Nanobody side chains against a Flavobacteriaceae monooxygenase

The target is an antibiotic biosynthesis monooxygenase from Flavobacteriaceae, or possibly one domain of it. The site lies mainly along a strand near its C-terminus and the helix just before it.

Target sequence: MGLSNCETNKENELLDRISKLENEGQLVVQIAELVIDPNKLEAYTVLLQEGIKASVEIEPGVLSLYAMADKEQPNKITVVEIYAGMAAYESHITSPHFLKYKNGTLAMVESLVLTRTIPIIFAAKSN

Starting nanobody: QVQLVESGGGLVQAGDSLRLSCAASGRTYDLLMAGWFRQALGKEREFVAVINNYDDSTYYTDSVKGRFTISRDNAKNTVYLQMNSLKPEDTAVYYCARYRRYTRNYDNLEEKVDYWGQGTQVTVSS

A model of the two together, with the target as the first chain:
């Protein structure tokens, strides 16, 4: 089975890059778990969306940022973060758009836990 | 793994100053708060001070306010406790504490500690 068919499938370019970096042991995969002041959740969510969009658009080493809220307690938010390596992570947390998010949300975040993980698999449907 | 190395303890006279240090090495990127606790002989360990690495805010137990200052040096991954105007009742083993968590809720901080130092003795004679 040939592997040359990747030339026509742009949806898999990110997953191919992640797989290569994972095989080289370079990925930083982190889970952020936040509890947000429920009275400030709407304002927090706007800033989070702006920060994530900017990070993915500007920083080639920010490979994926997925944010989600607990369905029953929507002020409990999880962000799954994939960076190309430690240098990419360190650049991200000092970037102007990240600091805008961090500084703008300081009073809204009641708690934060960061967990560095070892990925098992990244998969997505191609169509 | 995180390794914590405390230093700066010793025997001093009432009214003197000491500066405790707690250097962290290893996996330090997710240490979001640091604090100090102390345990006097025959007593339960008690909270002294905490610093939040996320926003640099600090919180102190009432008996040390105005005398003790917690601070940090990010480049050295080190947290300090400057102890001024020491009293005999400050005599204790002082423990560095590190947290993988940021929280604005300072209740039950001891239960939330992820890593403890080995302790350093501070003795204040009258």
């Amino acid at each position: 089975m040939g592997l040359s068919n990747c030339e026509t499938n742009k949806e898999n370019e990110l997953l191919d890059r992640i797989s290569k970096l994972e095989n080289e042991g370079q990925l930083v995969v982190q889970i952020a778990e936040l509890v947000i002041d429920p009275n400030k959740l709407e304002a927090y969510t706007v800033l989070l969306q702006e920060g994530i969009k900017a990070s993915v658009e500007i920083e080639p080493g920010v490979l994926s940022l997925y944010a989600m809220a607990d369905k029953e307690q929507p002020n409990k938010i999880t962000v799954v973060e994939i960076y190309a390596g430690m240098a990419a992570y360190e650049s991200h947390i000092t970037s102007p758009h990240f600091l805008k998010y961090k500084n703008g949300t300081l009073a809204m975040v009641e708690s934060l836990v960061l967990t560095r993980t070892i990925p098992i698999i990244f998969a997505a449907k191609s169509n | 793994q995180v390794q914590l190395v405390e230093s700066g303890g010793g025997l001093v006279q009432a009214g003197d100053s000491l500066r405790l240090s707690c250097a962290a090495s290893g996996r330090t990127y997710d240490l979001l708060m640091a604090g100090w606790f102390r345990q006097a002989l025959g007593k339960e360990r008690e909270f002294v001070a905490v610093i939040n690495n996320y926003d640099d805010s600090t919180y102190y137990t009432d008996s040390v306010k105005g005398r003790f200052t917690i601070s940090r040096d990010n480049a050295k991954n080190t947290v300090y406790l400057q102890m001024n105007s020491l009293k005999p009742e400050d005599t204790a083993v002082y423990y560095c504490a590190r947290y993988r968590r940021y929280t604005r809720n300072y209740d039950n901080l001891e239960e939330k500690v992820d890593y403890w130092g080995q302790g350093t003795q501070v003795t204040v004679s009258s």

Numbering is sequential along each chain and follows no antibody scheme. None of these binders was made or assayed; structures and binding effects alike are computed. Each variant is built on and compared with the current lead, initially the starting nanobody.

Binder L32, in CDR1, rests against target L112 and L114. Is predicted binding increased, decreased or unchanged by L32M? Greatly increased, and this variant becomes the current lead. M32 touches the same leucines, while binder R101 gains a hydrogen bond to target S111. Flexible methionine may fit this hydrophobic patch better than branched leucine.

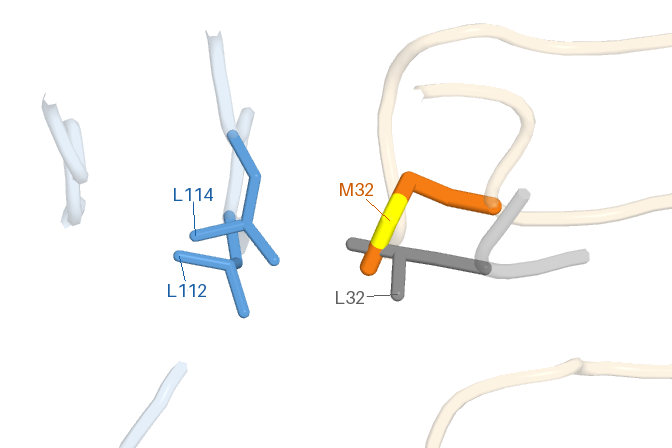
L32M beside target L112 and L114, with the old side chain gray, the new one orange and target residues blue. In every panel, a dashed line is a polar contact in that particular model; the text follows the consensus of the predictions, so the two can differ.

In CDR3, binder Y102 lies against target V109, S111 and L112 and shares a backbone hydrogen bond with L112, while binder T103 grazes target E110 and S111. How would you characterise Y102R with T103S? Very unfavourable: predicted binding suffers badly. No reliable pose emerges. Losing the aromatic ring is a plausible cause, though the swaps are not separated.

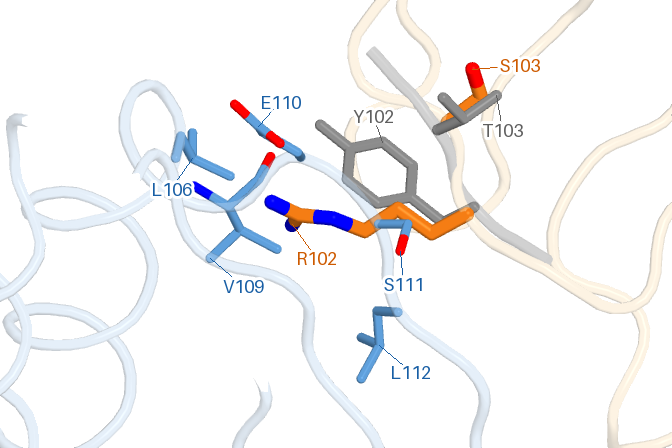
Y102R and T103S laid onto the earlier pose, with target L106 and V109 through L112.

Binder Y29, in CDR1, leans on target R116, and binder T103 skims target E110 and S111. What are Y29W and T103I together likely to do to binding? Likely diminish it. W29 reaches target T115 as well as R116, and I103 brushes only E110. These contacts do not explain the decline.

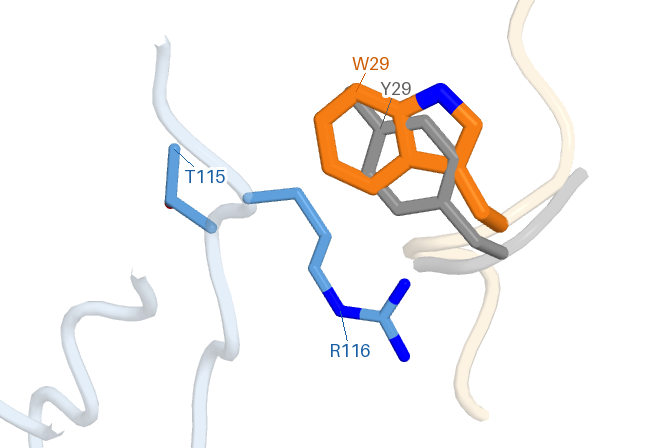
Y29W with target T115 and R116.

Binder D30, in CDR1, only just reaches target L114, while binder Y102 covers target V109, S111 and L112. What affinity change is expected from D30R with Y102Q? A large decrease. The variant has no dependable pose. Either the charge reversal or the loss of the ring could be responsible.

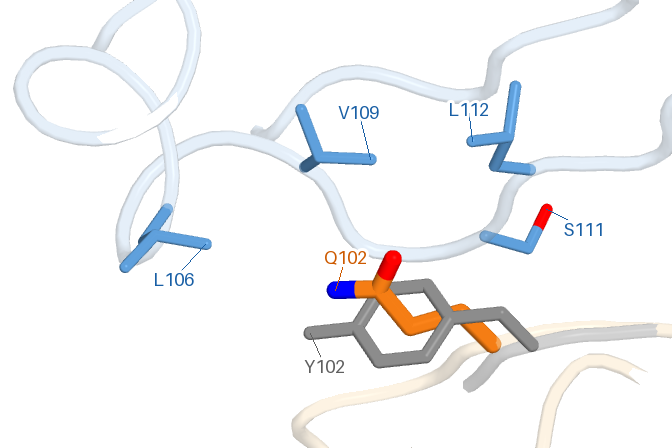
Y102Q with target L106, V109, S111 and L112.

Suppose the current lead acquires only Y102I, replacing the ring that meets target V109, S111 and L112. Which way would binding move? Sharply downward, most likely. I102 keeps the backbone hydrogen bond and packing with target L112 but loses V109 and S111. Hydrophobicity alone seems insufficient without tyrosine's broad reach.

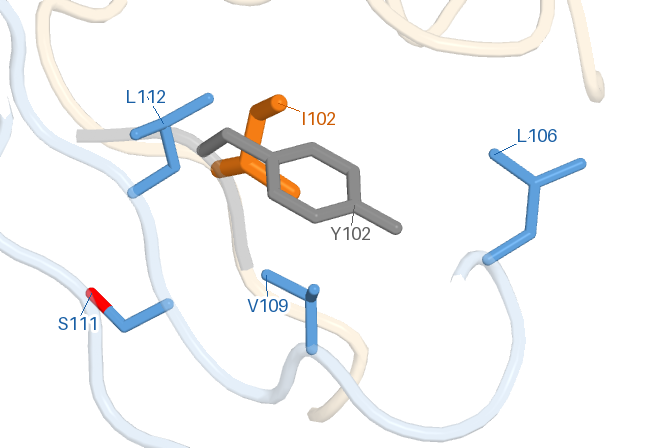
Y102I with target L106, V109, S111 and L112.

Binder R104, in CDR3, touches target A107, hydrogen-bonds to its backbone, and pairs backbone to backbone with target E110. Does R104I raise, lower or preserve predicted binding? It lowers it greatly. The binder can no longer be placed with confidence. Isoleucine probably lacks the length and polar tip that suit this helix end.

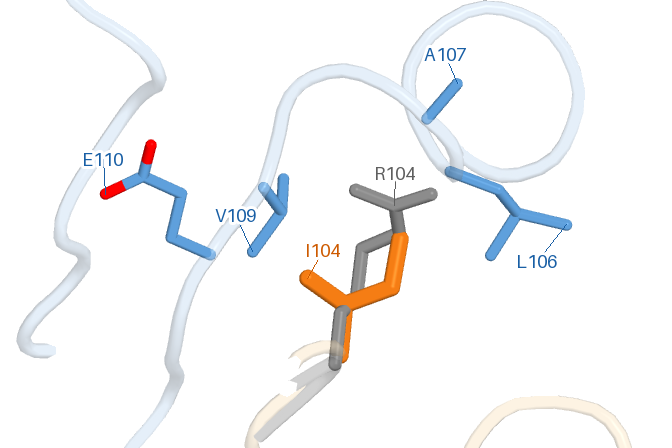
R104I laid onto the earlier pose, with target L106, A107, V109 and E110.

Y102E and T103D replace the binder's ring on target V109, S111 and L112 and its light contact with E110 and S111. How does modelled binding fare? Very unfavourably, with no trustworthy pose. Besides removing the ring, the pair puts two negative charges near target E110, which may repel them.

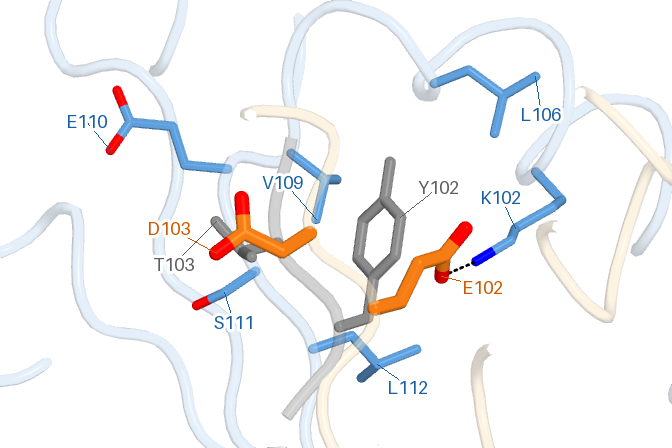
Y102E and T103D with target K102, L106 and V109 through L112.

Binder Y29 sits against target R116, and binder T103 grazes target E110 and S111. What is Y29N with T103R likely to do to binding? Likely enhance it, and both swaps join the current lead. N29 only brushes target R116, and R103 target E110, but binder D30 gains a hydrogen bond to the R116 backbone. A smaller residue may let CDR1 settle, or arginine may attract E110; neither swap can be credited alone.

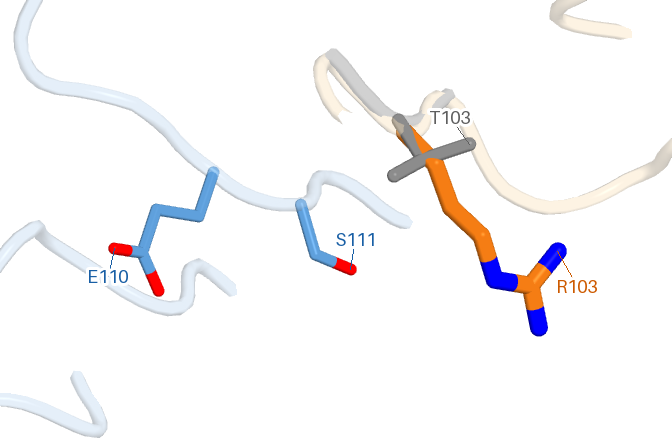
T103R with target E110 and S111.

Binder R100, in CDR3, hydrogen-bonds to target T115. What is the expected affinity change for R100E? A decrease. E100 loses that bond and scarcely reaches target L112 and V113. Binder N29 gains contact with target T115 and a bond to the R116 backbone, while binder D30 trades its R116 bond for one to target Y89. This rearrangement apparently cannot replace arginine's long, hydrogen-donating side chain.

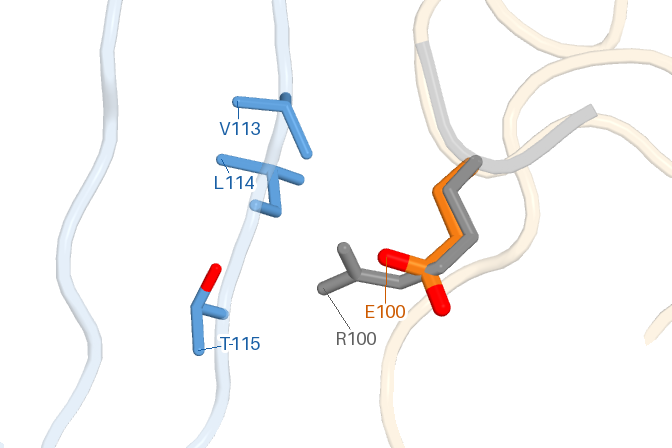
R100E with target V113, L114 and T115.

Binder Y54, in CDR2, nestles against target K102, L106 and L112, and its backbone hydrogen-bonds to K102. If the current lead acquired Y54G, where would binding go? Steeply downward, most likely. No convincing pose remains. Glycine offers nothing to cover the leucines and may also loosen the loop.

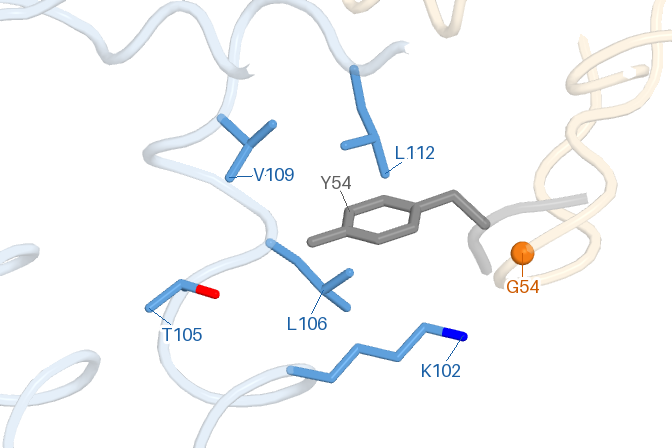
Y54G laid onto the earlier pose, with target K102, T105, L106, V109 and L112.

Binder D30 hydrogen-bonds to the backbone of target R116; binder R101 bonds to target S111 and touches S111 and V113. With D30V and R101V, is predicted binding increased, decreased or unchanged? Increased, and both swaps are carried forward. V30 meets target L114 and R116, V101 keeps target V113, and binder N29 now lies against target T115 and R116, taking over the backbone bond. Compact nonpolar side chains plausibly suit this strand, though their separate contributions are unknown.

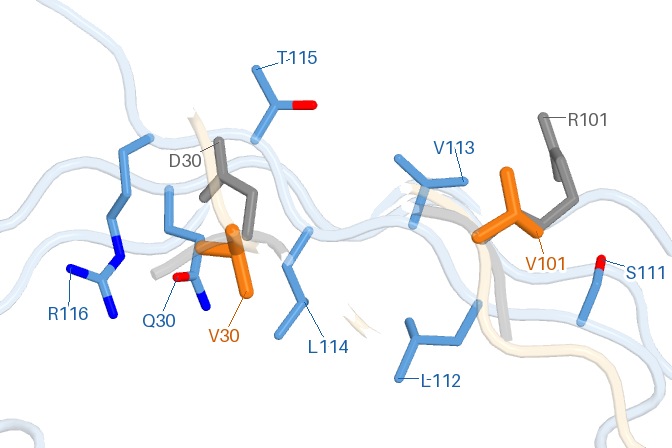
D30V and R101V with target Q30 and S111 through R116.

Binder R104 now rests on target A107 and E110, retaining its backbone bond with E110. How would you describe the effect of R104D? Strongly unfavourable for predicted binding, and no reliable pose is found. Short, negative aspartate is probably a poor match for target E110 and the carbonyls at the helix end.

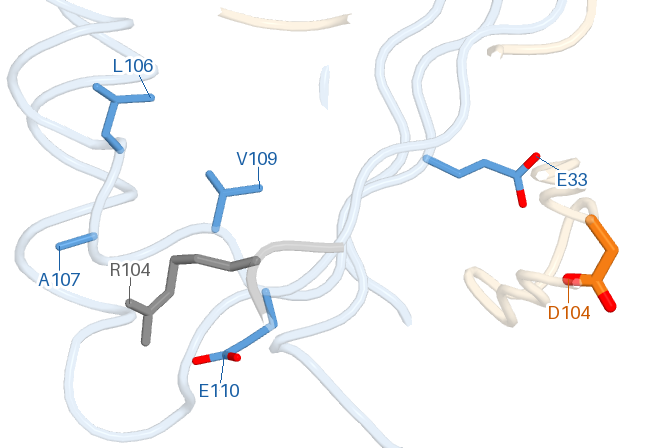
R104D laid onto the earlier pose, with target E33, L106, A107, V109 and E110.

Binder N29 contacts target T115 and R116 and hydrogen-bonds to the R116 backbone. What's N29Q likely to do to binding? Likely next to nothing, so the current lead keeps N29. Q29 makes the same contacts, suggesting that either amide can reach the target backbone.

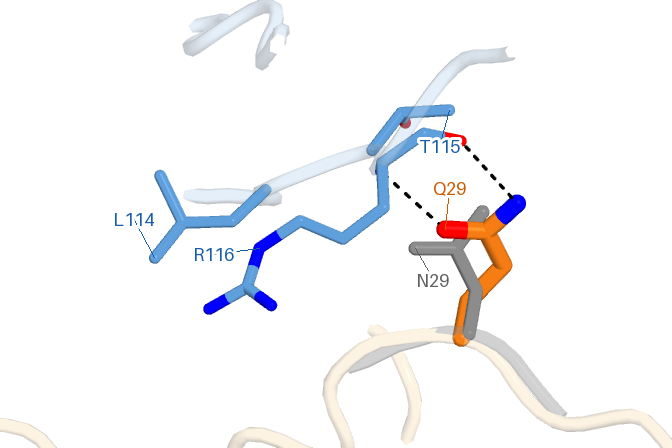
N29Q with target L114, T115 and R116.

Binder D55, in CDR2, skims target K102 and L106, while binder Y102 lies on target S111 and L112. What affinity change is expected for D55T with Y102L? A decrease. T55 settles against target L106; L102 keeps its packing and backbone bond with target L112 but loses S111. The resemblance to Y102I points to the missing ring, although D55T is not tried alone.

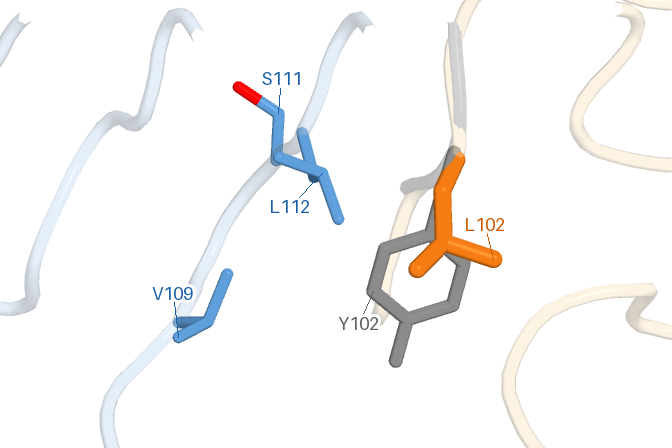
Y102L with target V109, S111 and L112.

Binder V30 sits on target L114 and R116, and binder V101 on target V113. Were the current lead to acquire V30Q and V101F, which direction would binding move? Far downward, most likely. The new glutamine merely grazes target Q30, L114, T115 and R116, while F101 still meets V113. Binder N29 loses its packing against target R116, and binder R100 loses a hydrogen bond to the target L114 backbone. Added bulk at either position may push the loops out of place.

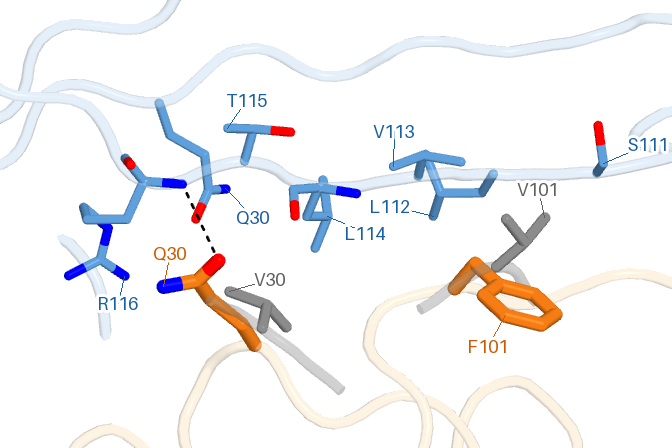
V30Q and V101F with target Q30 and S111 through R116.

Binder Y54 covers target K102, L106 and L112, and binder Y102 covers target S111 and L112. Do Y54V and Y102L together increase, decrease or preserve predicted binding? They decrease it greatly. V54 touches only target K102, without the hydrogen bond, and L102 retains only its packing and backbone bond with target L112. The smaller side chains probably leave the patch between helix and strand poorly covered.

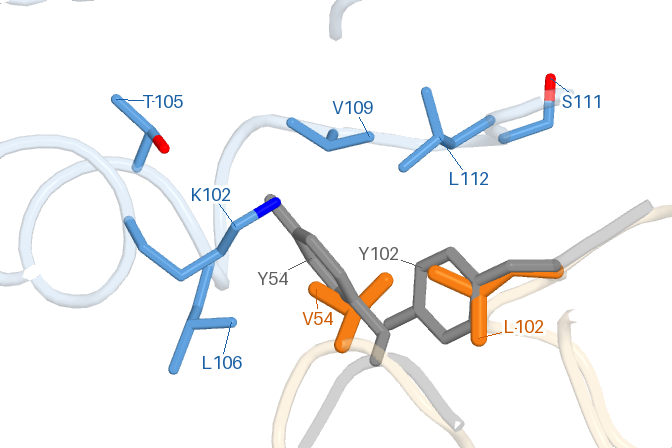
Y54V and Y102L with target K102, T105, L106, V109, S111 and L112.

Binder N29 lies against target T115 and R116, bonded to the latter's backbone. How would you characterise N29L? Unfavourable: modelled binding suffers. L29 makes no lasting target contact, and binder R100 loses its bond to the target L114 backbone. Leucine is similar in size but its side chain cannot hydrogen-bond, which likely explains why it fares worse than either amide.

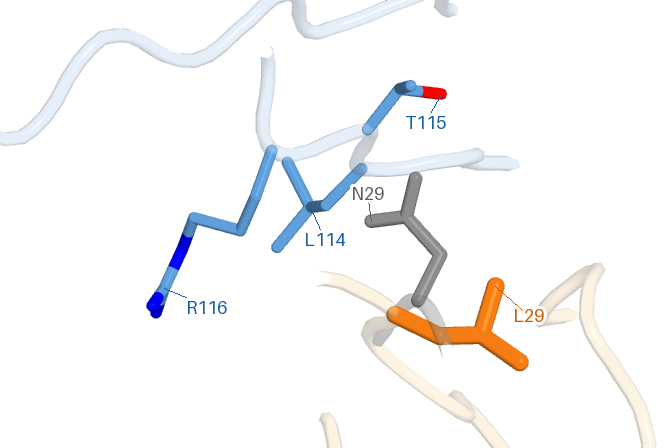
N29L with target L114, T115 and R116.

The best design overall carries Y29N, D30V, L32M, R101V and T103R. It is predicted to bind far better than the start, with a confidently modelled interface.

Its sequence: QVQLVESGGGLVQAGDSLRLSCAASGRTNVLMMAGWFRQALGKEREFVAVINNYDDSTYYTDSVKGRFTISRDNAKNTVYLQMNSLKPEDTAVYYCARYRVYRRNYDNLEEKVDYWGQGTQVTVSS

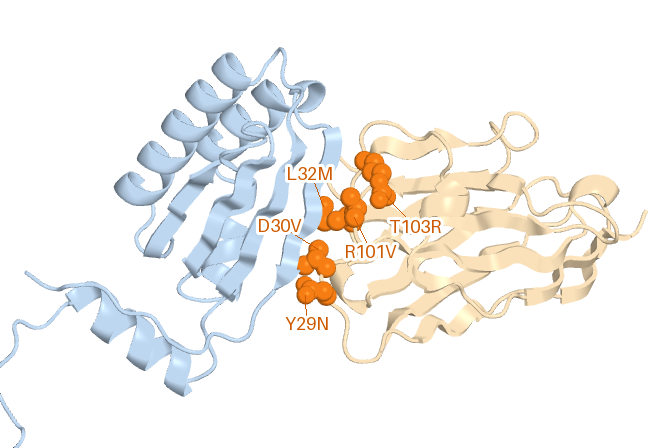
The whole final complex, with the target pale blue, the binder pale orange and side chains that differ from the start as orange spheres.

The predictions favour a binder that follows the target strand from E110 to R116, bonding to its backbone and covering its nonpolar side chains. They favour tyrosines at binder positions 54 and 102 around target L112, arginine at binder 104 beside target A107 and E110, and arginine at binder 100 for hydrogen bonds to target L114 and T115. Methionine is preferred to leucine at binder 32, and an amide suits binder 29. Valines at binder 30 and 101, against target L114 and V113, are supported only as a pair, and arginine at binder 103 only alongside Y29N. In the binder, the predictions argue against replacing Y54, Y102 or R104, making position 100 acidic, putting a large hydrophobic residue at 29, or enlarging both valines together.